# Reviewing a nanobody against a pyridoxamine 5'-phosphate oxidase-related protein

A tryptophan marks this site, sitting in a target loop where the starting nanobody's CDR2 and CDR3 both reach it. The target is a pyridoxamine 5'-phosphate oxidase-related FMN-binding protein from the Terrabacteria group.

Target sequence: MQEDRMALRRWLERHADRLYAYLTTVGRRTGRPHRIEIWFAVADGRVYLLSGGRDRSDWVRNIRANPQVTLELGGEVHTGKARVLQPDTAEDQLARRLLVEKYRRGGELDEWGRTSLPIVIEFEGVS

Starting nanobody: QVQLQESGGGLVQAGGSLRLSCAASGSISSFSIIGWYRQAPGKEREFVAGIISPDFTKYADSVKGRFTISRDNAKNTVYLQMNSLKPEDTAVYYCAVIDPSRSSGGFSNDDEYEYWGQGTQVTVSS

Folding the sequences together gives this model.
């Protein structure tokens, strides 16, 4: 429904300034939930993430095996589909910029933003 | 390469205080995440507190209000001030570091902590 998509966008907009979201991926070996605390940025009804560990990170490996994830933000939980962004696309560059701009604290995050693996979460349904 | 050494553990009565130190040998970025974990006998290691900067810290609910994490970049050292100690705080305490090149930003993501100290025992008697 159009109204469901607007509700999801409002949920993300209400909580875009929070420092942490909680991402749950499906364990690629165990099938069990794997919940992590993570930096995130919101744009255009989507959530962007960066992984400094790239493909060494369990949550990234889990997403590659099963892109279905849940995101807890502001006490609400919603299911989404995660995908690794393609290098050198506009969305790849956007994800890196948004995360660095949100979390810089008078210090340098440019190397982290440049070298991390970006992921987008798209929300198609309700939790 | 980073090597971490904890100190300041010991035996203390319930209600008492201890201050743990974590000295690093090697360069730690000012944006590294430094965390304290603890492990009691027969239990899994659990997050206690983490710090990036003085204004960017996190505490486990069980220690919030009693423990304070701080960081002295000039001395390459992180501190955990533990007040109002309870017998349930008895554990080996470990410090650990996430380098920015390994980080997703979270404090409690065990698999992102690349460097771990050897641990210091804290025993709180009733």
């Amino acid at each position: 429904m159009q109204e469901d998509r607007m509700a999801l966008r409002r949920w993300l907009e209400r909580h875009a300034d929070r420092l942490y979201a909680y991402l749950t991926t499906v364990g690629r070996r165990t099938g069990r939930p794997h919940r992590i605390e993570i930096w995130f940025a919101v744009a255009d009804g989507r959530v962007y993430l960066l992984s400094g560990g790239r493909d060494r990170s369990d949550w990234v490996r889990n997403i590659r095996a099963n892109p279905q994830v849940t995101l807890e933000l502001g006490g609400e939980v919603h299911t989404g589909k995660a995908r690794v962004l393609q290098p050198d696309t506009a969305e790849d560059q956007l994800a890196r910029r948004l995360l660095v701009e949100k979390y810089r604290r008078g210090g340098e995050l440019d190397e982290w933003g440049r070298t991390s693996l970006p992921i987008v979460i798209e929300f198609e349904g309700v939790s | 390469q980073v090597q971490l050494q904890e100190s300041g553990g010991g035996l203390v009565q319930a209600g008492g205080s201890l201050r743990l130190s974590c000295a690093a040998s090697g360069s730690i970025s000012s944006f590294s995440i430094i965390g304290w974990y603890r492990q009691a006998p027969g239990k899994e290691r659990e997050f206690v507190a983490g710090i990036i900067s003085p204004d960017f810290t996190k505490y486990a609910d069980s220690v919030k209000g009693r423990f304070t994490i701080s960081r002295d970049n000039a001395k390459n050292t992180v501190y955990l001030q533990m007040n109002s100690l309870k017998p349930e705080d008895t554990a080996v305490y470990y410090c650990a570091v996430i380098d920015p090149s390994r980080s997703s930003g979270g404090f409690s993501n065990d698999d992102e902590y690349e460097y771990w100290g050897q641990g210091t025992q804290v025993t709180v008697s009733s």

That tryptophan is the target's Trp39. The binder's CDR2 rests Ile52 and Phe56 against it, while CDR3 hydrogen-bonds to it and runs along the adjoining target strand, Ile36 to Ile38. Every structure and change in binding described here is a prediction, with no measurement behind it. Each round mutates the reference, the best design so far, beginning with the starting nanobody.

## Round 1

F56Y and K58Y change CDR2, where Phe56 lies among target aromatics and Lys58 bonds to target Tyr22 and Glu37. G106N and N109S change CDR3 residues beside the target strand.

Predicted binding is greatly reduced. The variant has no reliable pose, so contacts cannot show which mutation is responsible.

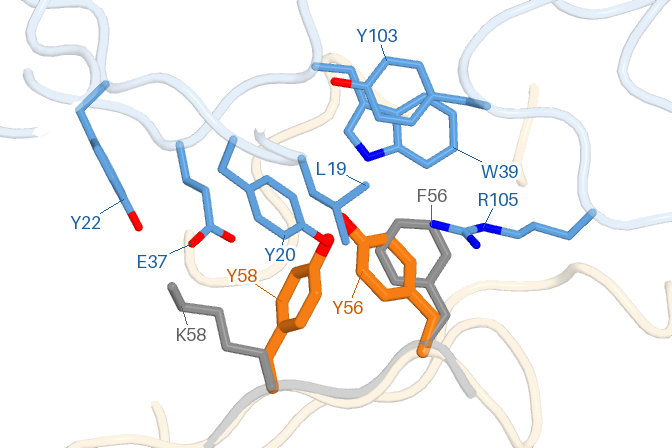
F56Y and K58Y are overlaid on the reference pose near target Tyr22, Glu37 and Trp39, with old side chains gray, new ones orange and target residues blue. Here and below, any dashes link polar atoms that lie close in one sampled model; some don't hold up in repeat predictions, and the text doesn't count them.

## Round 2

This round combines I52L, D55R, P100L and F107V. In CDR2, Ile52 touches target Trp39 and Asp55 has no lasting partner. In CDR3, Pro100 grazes target Gly52 and Trp112, and Phe107 rests on target Tyr20.

The variant outperforms in silico and becomes the reference. Leu100 now meets target Trp39 and Trp112, Leu52 keeps the Trp39 contact, and Arg55 only brushes the surface. Val107 gives up Tyr20, while binder Ser108 gains hydrogen bonding to target Glu37. Hydrophobic filling between the tryptophans is a plausible benefit, though no mutation is isolated.

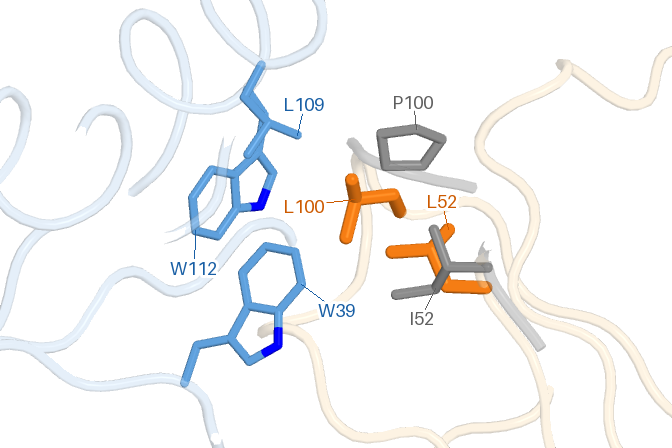
P100L and I52L are shown with target Trp39, Leu109 and Trp112.

## Round 3

The mutations are R55K, R102W, S108N and D111G. Binder Arg55 is peripheral, while Arg102, Ser108 and Asp111 hydrogen-bond to target Gly53, Glu37 and His34 respectively, Arg102 through its backbone.

This design is predicted to bind far worse. Trp102 leans on target Arg56 but loses the Gly53 bond, Asn108 holds Glu37 only by its backbone, and Gly111 has no steady contact. The lost hydrogen bonds may outweigh the removal of like-charge pairings with target Arg56 and Asp58.

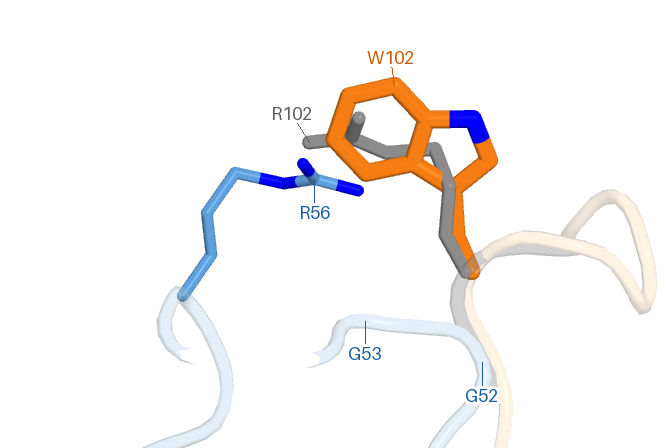
R102W is shown beside target Gly52, Gly53 and Arg56.

## Round 4

S101L alone replaces a CDR3 serine that only skims target Gly52, Gly53 and Trp112.

Predicted binding is improved, and Leu101 joins the reference. It lies against the helical target residues Glu111 and Trp112. Leucine probably covers nonpolar parts of the indole and the glutamate's stem that serine is too short and polar to use.

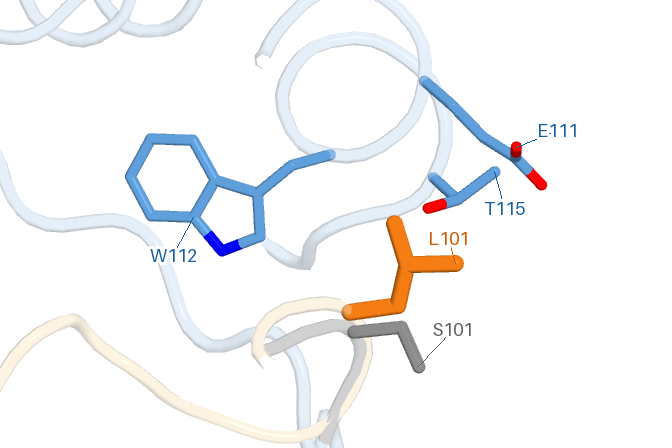
S101L is shown with target Glu111, Trp112 and Thr115.

## Round 5

L101F changes the leucine on target Glu111 and Trp112. N109I replaces an asparagine that touches target Ile36 and hydrogen-bonds to the Glu37 backbone.

The pair underperforms badly in silico, with no dependable pose. Isoleucine cannot form side-chain hydrogen bonds and phenylalanine may fit awkwardly, but their effects cannot be separated.

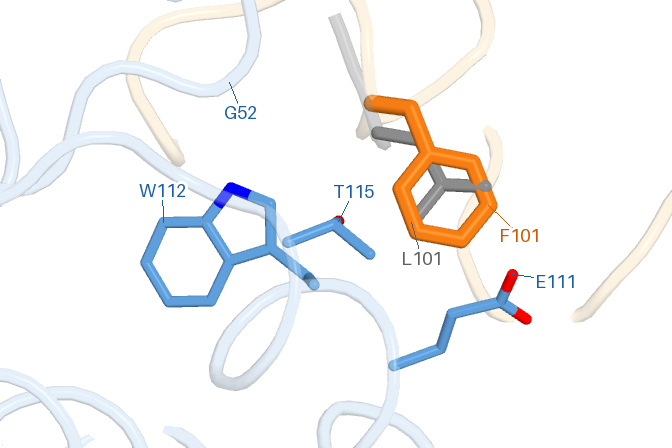
L101F is shown near target Gly52, Glu111, Trp112 and Thr115.

## Round 6

F31I alters the CDR1 contact with target Glu108. S104Q replaces a CDR3 serine that touches target Ile38 and hydrogen-bonds to Trp59 and the backbones of Trp39 and Leu50.

The design is predicted to bind better, and both mutations enter the reference. Ile31 still meets Glu108. Gln104 loses the Leu50 bond but keeps the others and reaches target Ile36, while binder Leu100 gains a backbone bond to target Trp112. Glutamine likely suits this spot by adding reach while keeping a polar tip, although Ile31 may contribute.

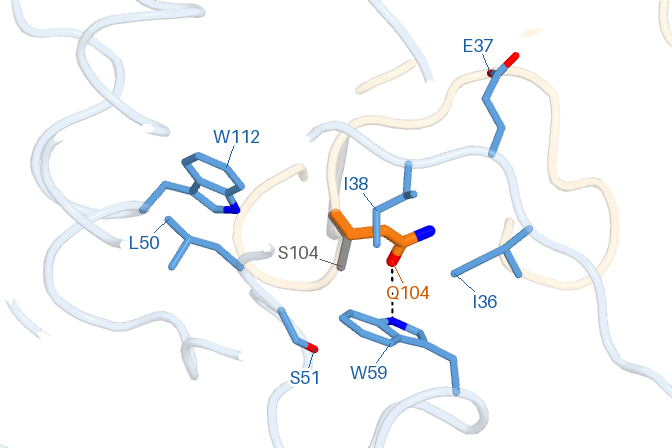
S104Q is shown among target Ile36, Ile38, Leu50 and Trp59.

## Round 7

S103H enlarges a CDR3 serine whose backbone bonds to target Gly52 and Trp112.

Predicted binding is reduced. His103 retains those bonds, but binder Gly105 loses its backbone bond to target Trp39, suggesting that the ring nudges the neighbouring loop out of place.

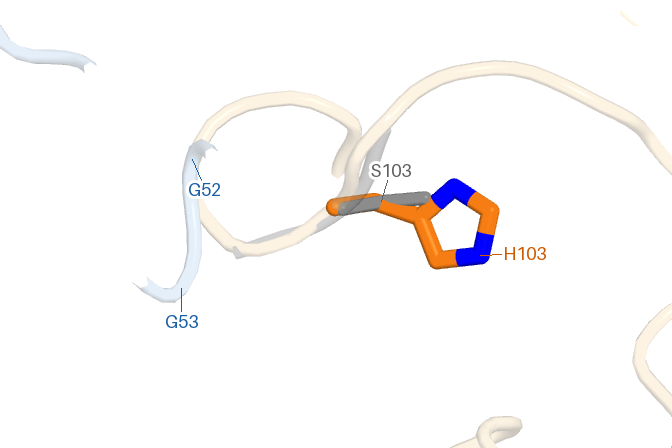
S103H is shown beside target Gly52 and Gly53.

## Round 8

I31R, S53K, K58R and V107I span all three CDRs. Ile31 touches target Glu108, Ser53 grazes target Arg105, Lys58 bonds to target Tyr22 and Glu37, and Val107 meets Glu37 through its backbone.

Predicted binding is essentially unchanged, so the reference stands. Arg58 preserves the hydrogen bond and salt bridge and adds contact with target Tyr20. Lys53 and Ile107 behave like their predecessors, but Arg31 sits loosely and binder Gln104 loses its bond to target Trp59. Small gains and losses may cancel.

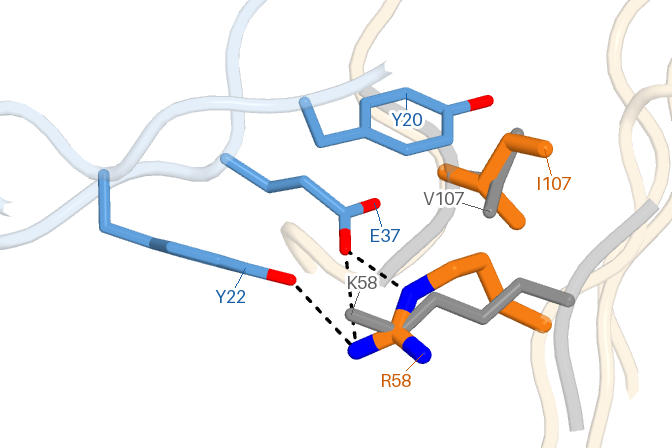
K58R and V107I are shown with target Tyr20, Tyr22 and Glu37.

## Round 9

L100F, Q104I, G105I and N109R all fall in CDR3. Leu100 contacts target Trp39 and Trp112, while Gln104, Gly105 and Asn109 hydrogen-bond to target Trp59, Trp39 and Glu37 respectively.

The variant is predicted to bind much worse and cannot be placed reliably. Crowding and the loss of polar side-chain bonds are both possible causes.

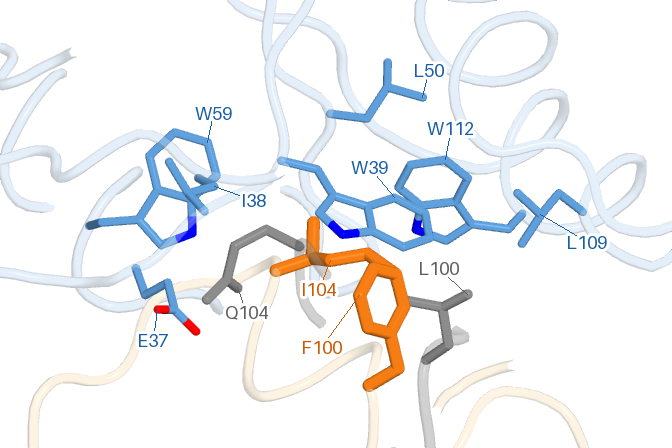
Q104I and L100F are shown with target Ile38, Trp39, Trp59 and Trp112.

## Round 10

S103L and G106H enlarge two small CDR3 residues. Ser103 makes backbone bonds to target Gly52 and Trp112, and Gly106 lightly touches target Tyr20, Glu37 and Ile38.

Predicted binding is sharply reduced, and no trustworthy pose emerges. This stretch of the loop may have little room for larger side chains.

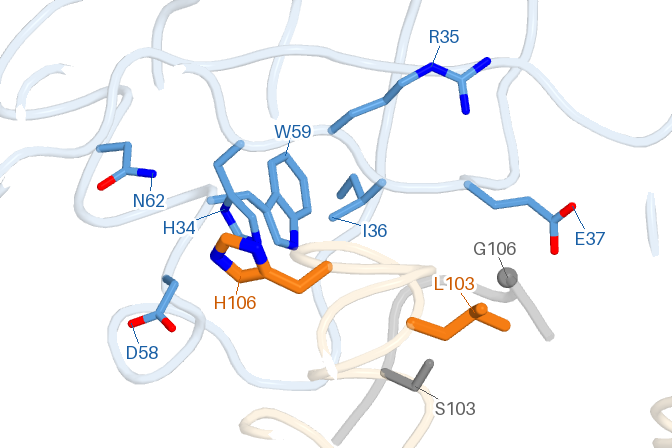
S103L and G106H are overlaid on the reference pose, with target His34, Ile36, Glu37 and Trp59.

## Round 11

S53N, R55L and K58S in CDR2 accompany G106N in CDR3. Ser53 and Arg55 skim target Arg105, Lys58 holds target Tyr22 and Glu37, and Gly106 lies beside the target strand.

The combination underperforms by a wide margin in silico. Leu55 rests on Arg105, and Ser58 and Asn106 hydrogen-bond to Glu37, but the salt bridge and Tyr22 bond disappear. CDR3 also loses its backbone bonds to target Trp112, so the new contacts may come at the price of a shifted loop.

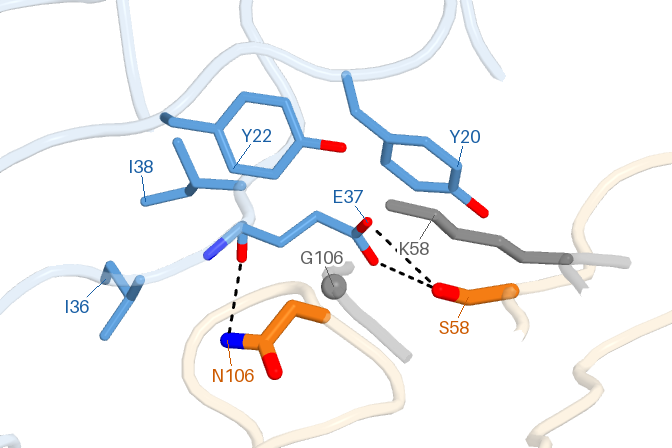
G106N and K58S are shown near target Tyr20, Tyr22 and Glu37.

## Round 12

This round makes I31L, R102N, G105D and S108Y. Ile31 touches target Glu108, Arg102 brushes target Gly52 and Gly53, Gly105 bonds to target Trp39, and Ser108 bonds to target Glu37.

The result is predicted to bind far worse, with an uncertain pose. Aspartate may be hard to accommodate where glycine approaches the target so closely, but the other mutations cannot be cleared.

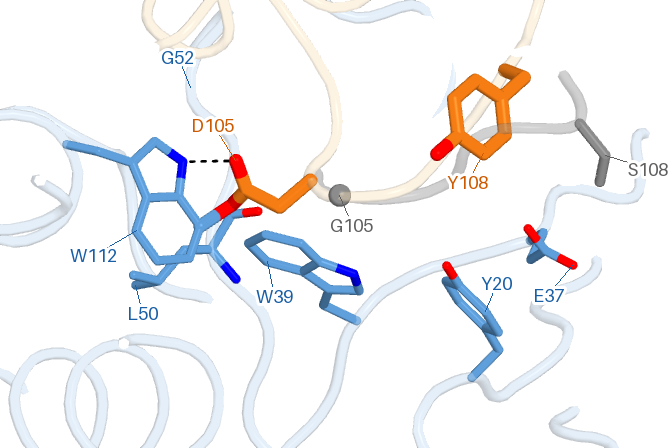
G105D and S108Y are shown with target Tyr20, Glu37 and Trp39.

## Round 13

R55K alone swaps a CDR2 arginine in glancing contact with target Leu19 and Arg105.

Predicted binding is about the same, and the reference keeps Arg55. Lys55 sits near the like charge of Arg105, while binder Ile31, Leu52 and Ser53 pick up contacts with target loop glycines. The similar result suggests that the other mutations drive the loss in round 3.

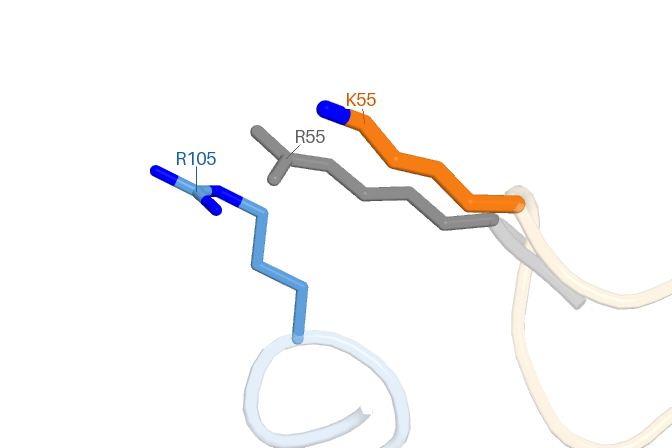
R55K is shown beside target Arg105.

## Round 14

The mutations are F56D, L100Y, R102K and Q104H. Phe56 lies against target Leu19, Trp39 and Tyr103, and Leu100 against target Trp39 and Trp112. Arg102 makes only light contact, while Gln104 sits among target Ile36, Ile38 and Trp59.

Predicted binding is strongly reduced. His104 keeps the glutamine's contacts, Lys102 bonds to the target's Gly53 backbone, and Asp56 forms a salt bridge with target Arg105. However, neither Asp56 nor Tyr100 covers Trp39, and the added polar contacts probably cannot repay that loss.

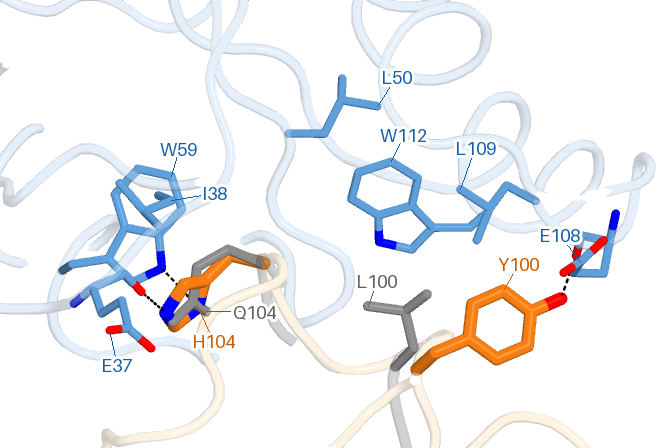
Q104H and L100Y are shown with target Ile38, Trp59, Glu108 and Trp112.

## Round 15

F56T replaces the binder's ring on target Leu19, Trp39 and Tyr103, and L101W enlarges its leucine on target Glu111 and Trp112.

The variant underperforms in silico. Trp101 has the same partners as leucine, whereas Thr56 only grazes target Leu19 and Tyr20. Lost aromatic packing is the likelier cause, in line with round 14, though neither round isolates it.

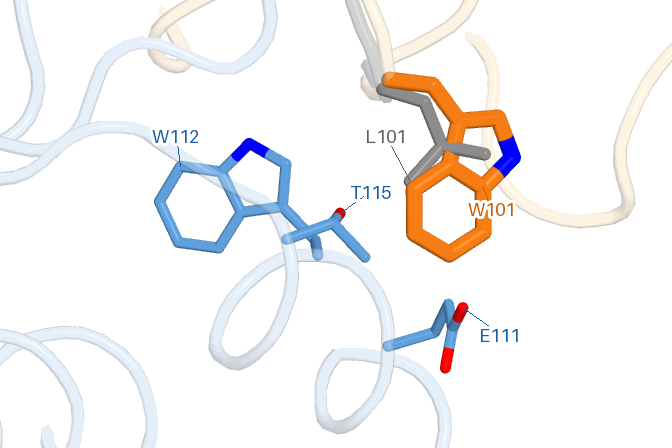
L101W is shown with target Glu111, Trp112 and Thr115.

## Round 16

G106E alone changes the CDR3 glycine that skims target Tyr20, Glu37 and Ile38.

This design is predicted to bind much worse, and no reliable pose is found. Repulsion from Glu37 may contribute, but variants carrying asparagine or histidine here also fare poorly. A need for glycine's small size or backbone freedom would fit them all.

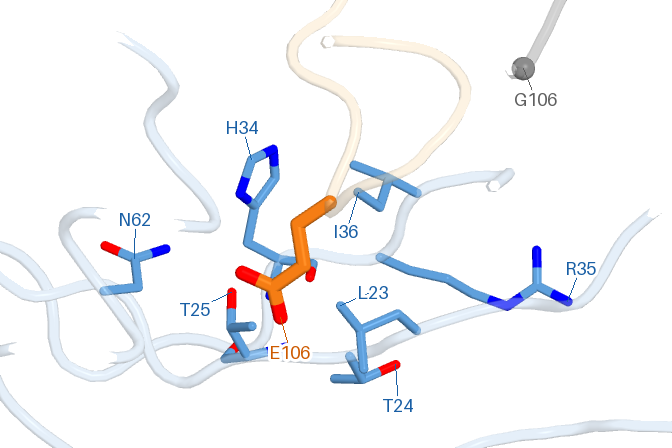
G106E is overlaid on the reference pose, with target His34, Arg35 and Ile36.

## Round 17

S53Y, L101I, G105E and S108P arrive together. Ser53 brushes target Arg105, Leu101 lies on target Glu111 and Trp112, and Gly105 and Ser108 bond to target Trp39 and Glu37 respectively.

In silico the variant underperforms severely, leaving no credible pose to inspect. Glutamate may crowd the loop, and proline lacks both the hydroxyl and the backbone NH that serine can offer Glu37.

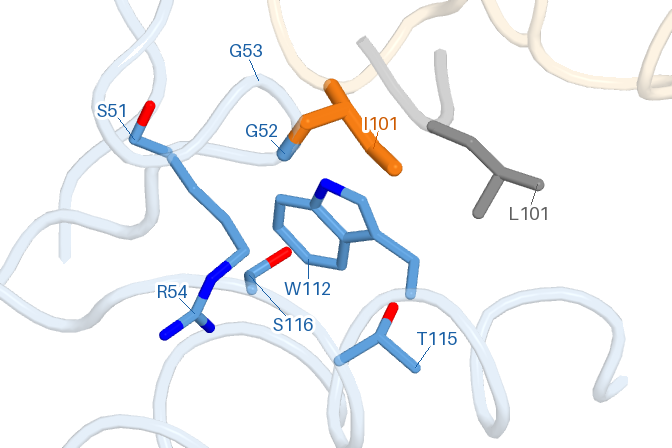
L101I is shown near target Gly52, Gly53, Trp112 and Thr115.

## Round 18

R55Y and R102H replace lightly engaged binder arginines. G105L and G106H replace the glycines beside target Glu37 to Trp39.

Predicted binding is greatly reduced, and the reference stays. The pose is too uncertain to explain why, although the result matches every other round that replaces either glycine.

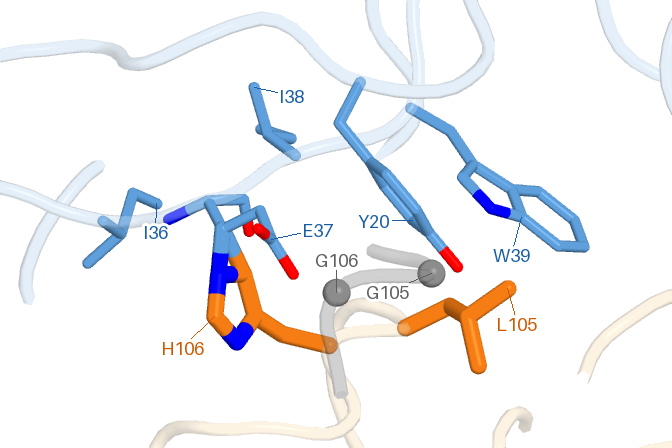
G106H and G105L are shown with target Tyr20, Glu37, Ile38 and Trp39.

## The resulting design and what the target favors

The best design is the reference from round 6, carrying F31I, I52L, D55R, P100L, S101L, S104Q and F107V. It is predicted to bind far better than the starting nanobody, and its interface is modelled with confidence.

Final sequence: QVQLQESGGGLVQAGGSLRLSCAASGSISSISIIGWYRQAPGKEREFVAGILSPRFTKYADSVKGRFTISRDNAKNTVYLQMNSLKPEDTAVYYCAVIDLLRSQGGVSNDDEYEYWGQGTQVTVSS

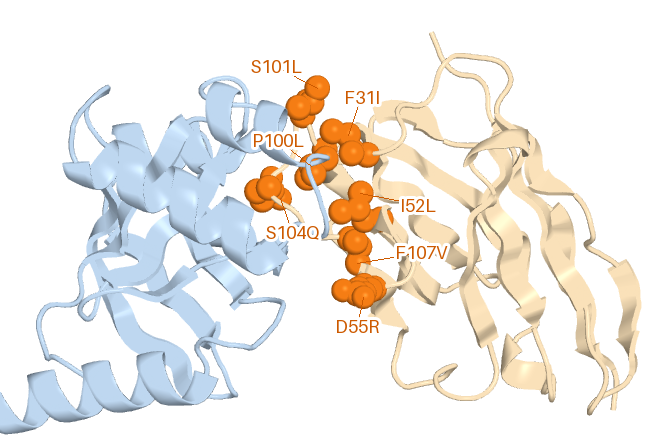
The final complex has the target in pale blue and the binder in pale orange, with side chains that differ from the start as orange spheres.

The predictions favor hydrophobic cover for target Trp39 and Trp112. Binder Leu52 and Phe56 meet the former, Leu101 meets the latter, and Leu100 spans both. Leu101 has the clearest support, because it improves predicted binding alone. Designs with a small polar or acidic residue at binder position 56 fare worse, as do those with aromatics at 100 or 101, always alongside other mutations.

Along the target strand, the predictions favor a CDR3 that hydrogen-bonds closely. That means glutamine at binder position 104 reaching target Ile36, Ile38 and Trp59, small polar Ser108 and Asn109 at target Glu37, and Asp111 at target His34. They also favor a positive side chain at binder position 58 to pair with Glu37, while peripheral position 55 accepts arginine or lysine.

Above all, the predictions favor keeping binder Ser103, Gly105 and Gly106 small. Single mutations support this at 103 and 106, and combined ones at 105. Bulk or charge in this stretch is best avoided, as is trading the cover on target Trp39 for extra polar contacts.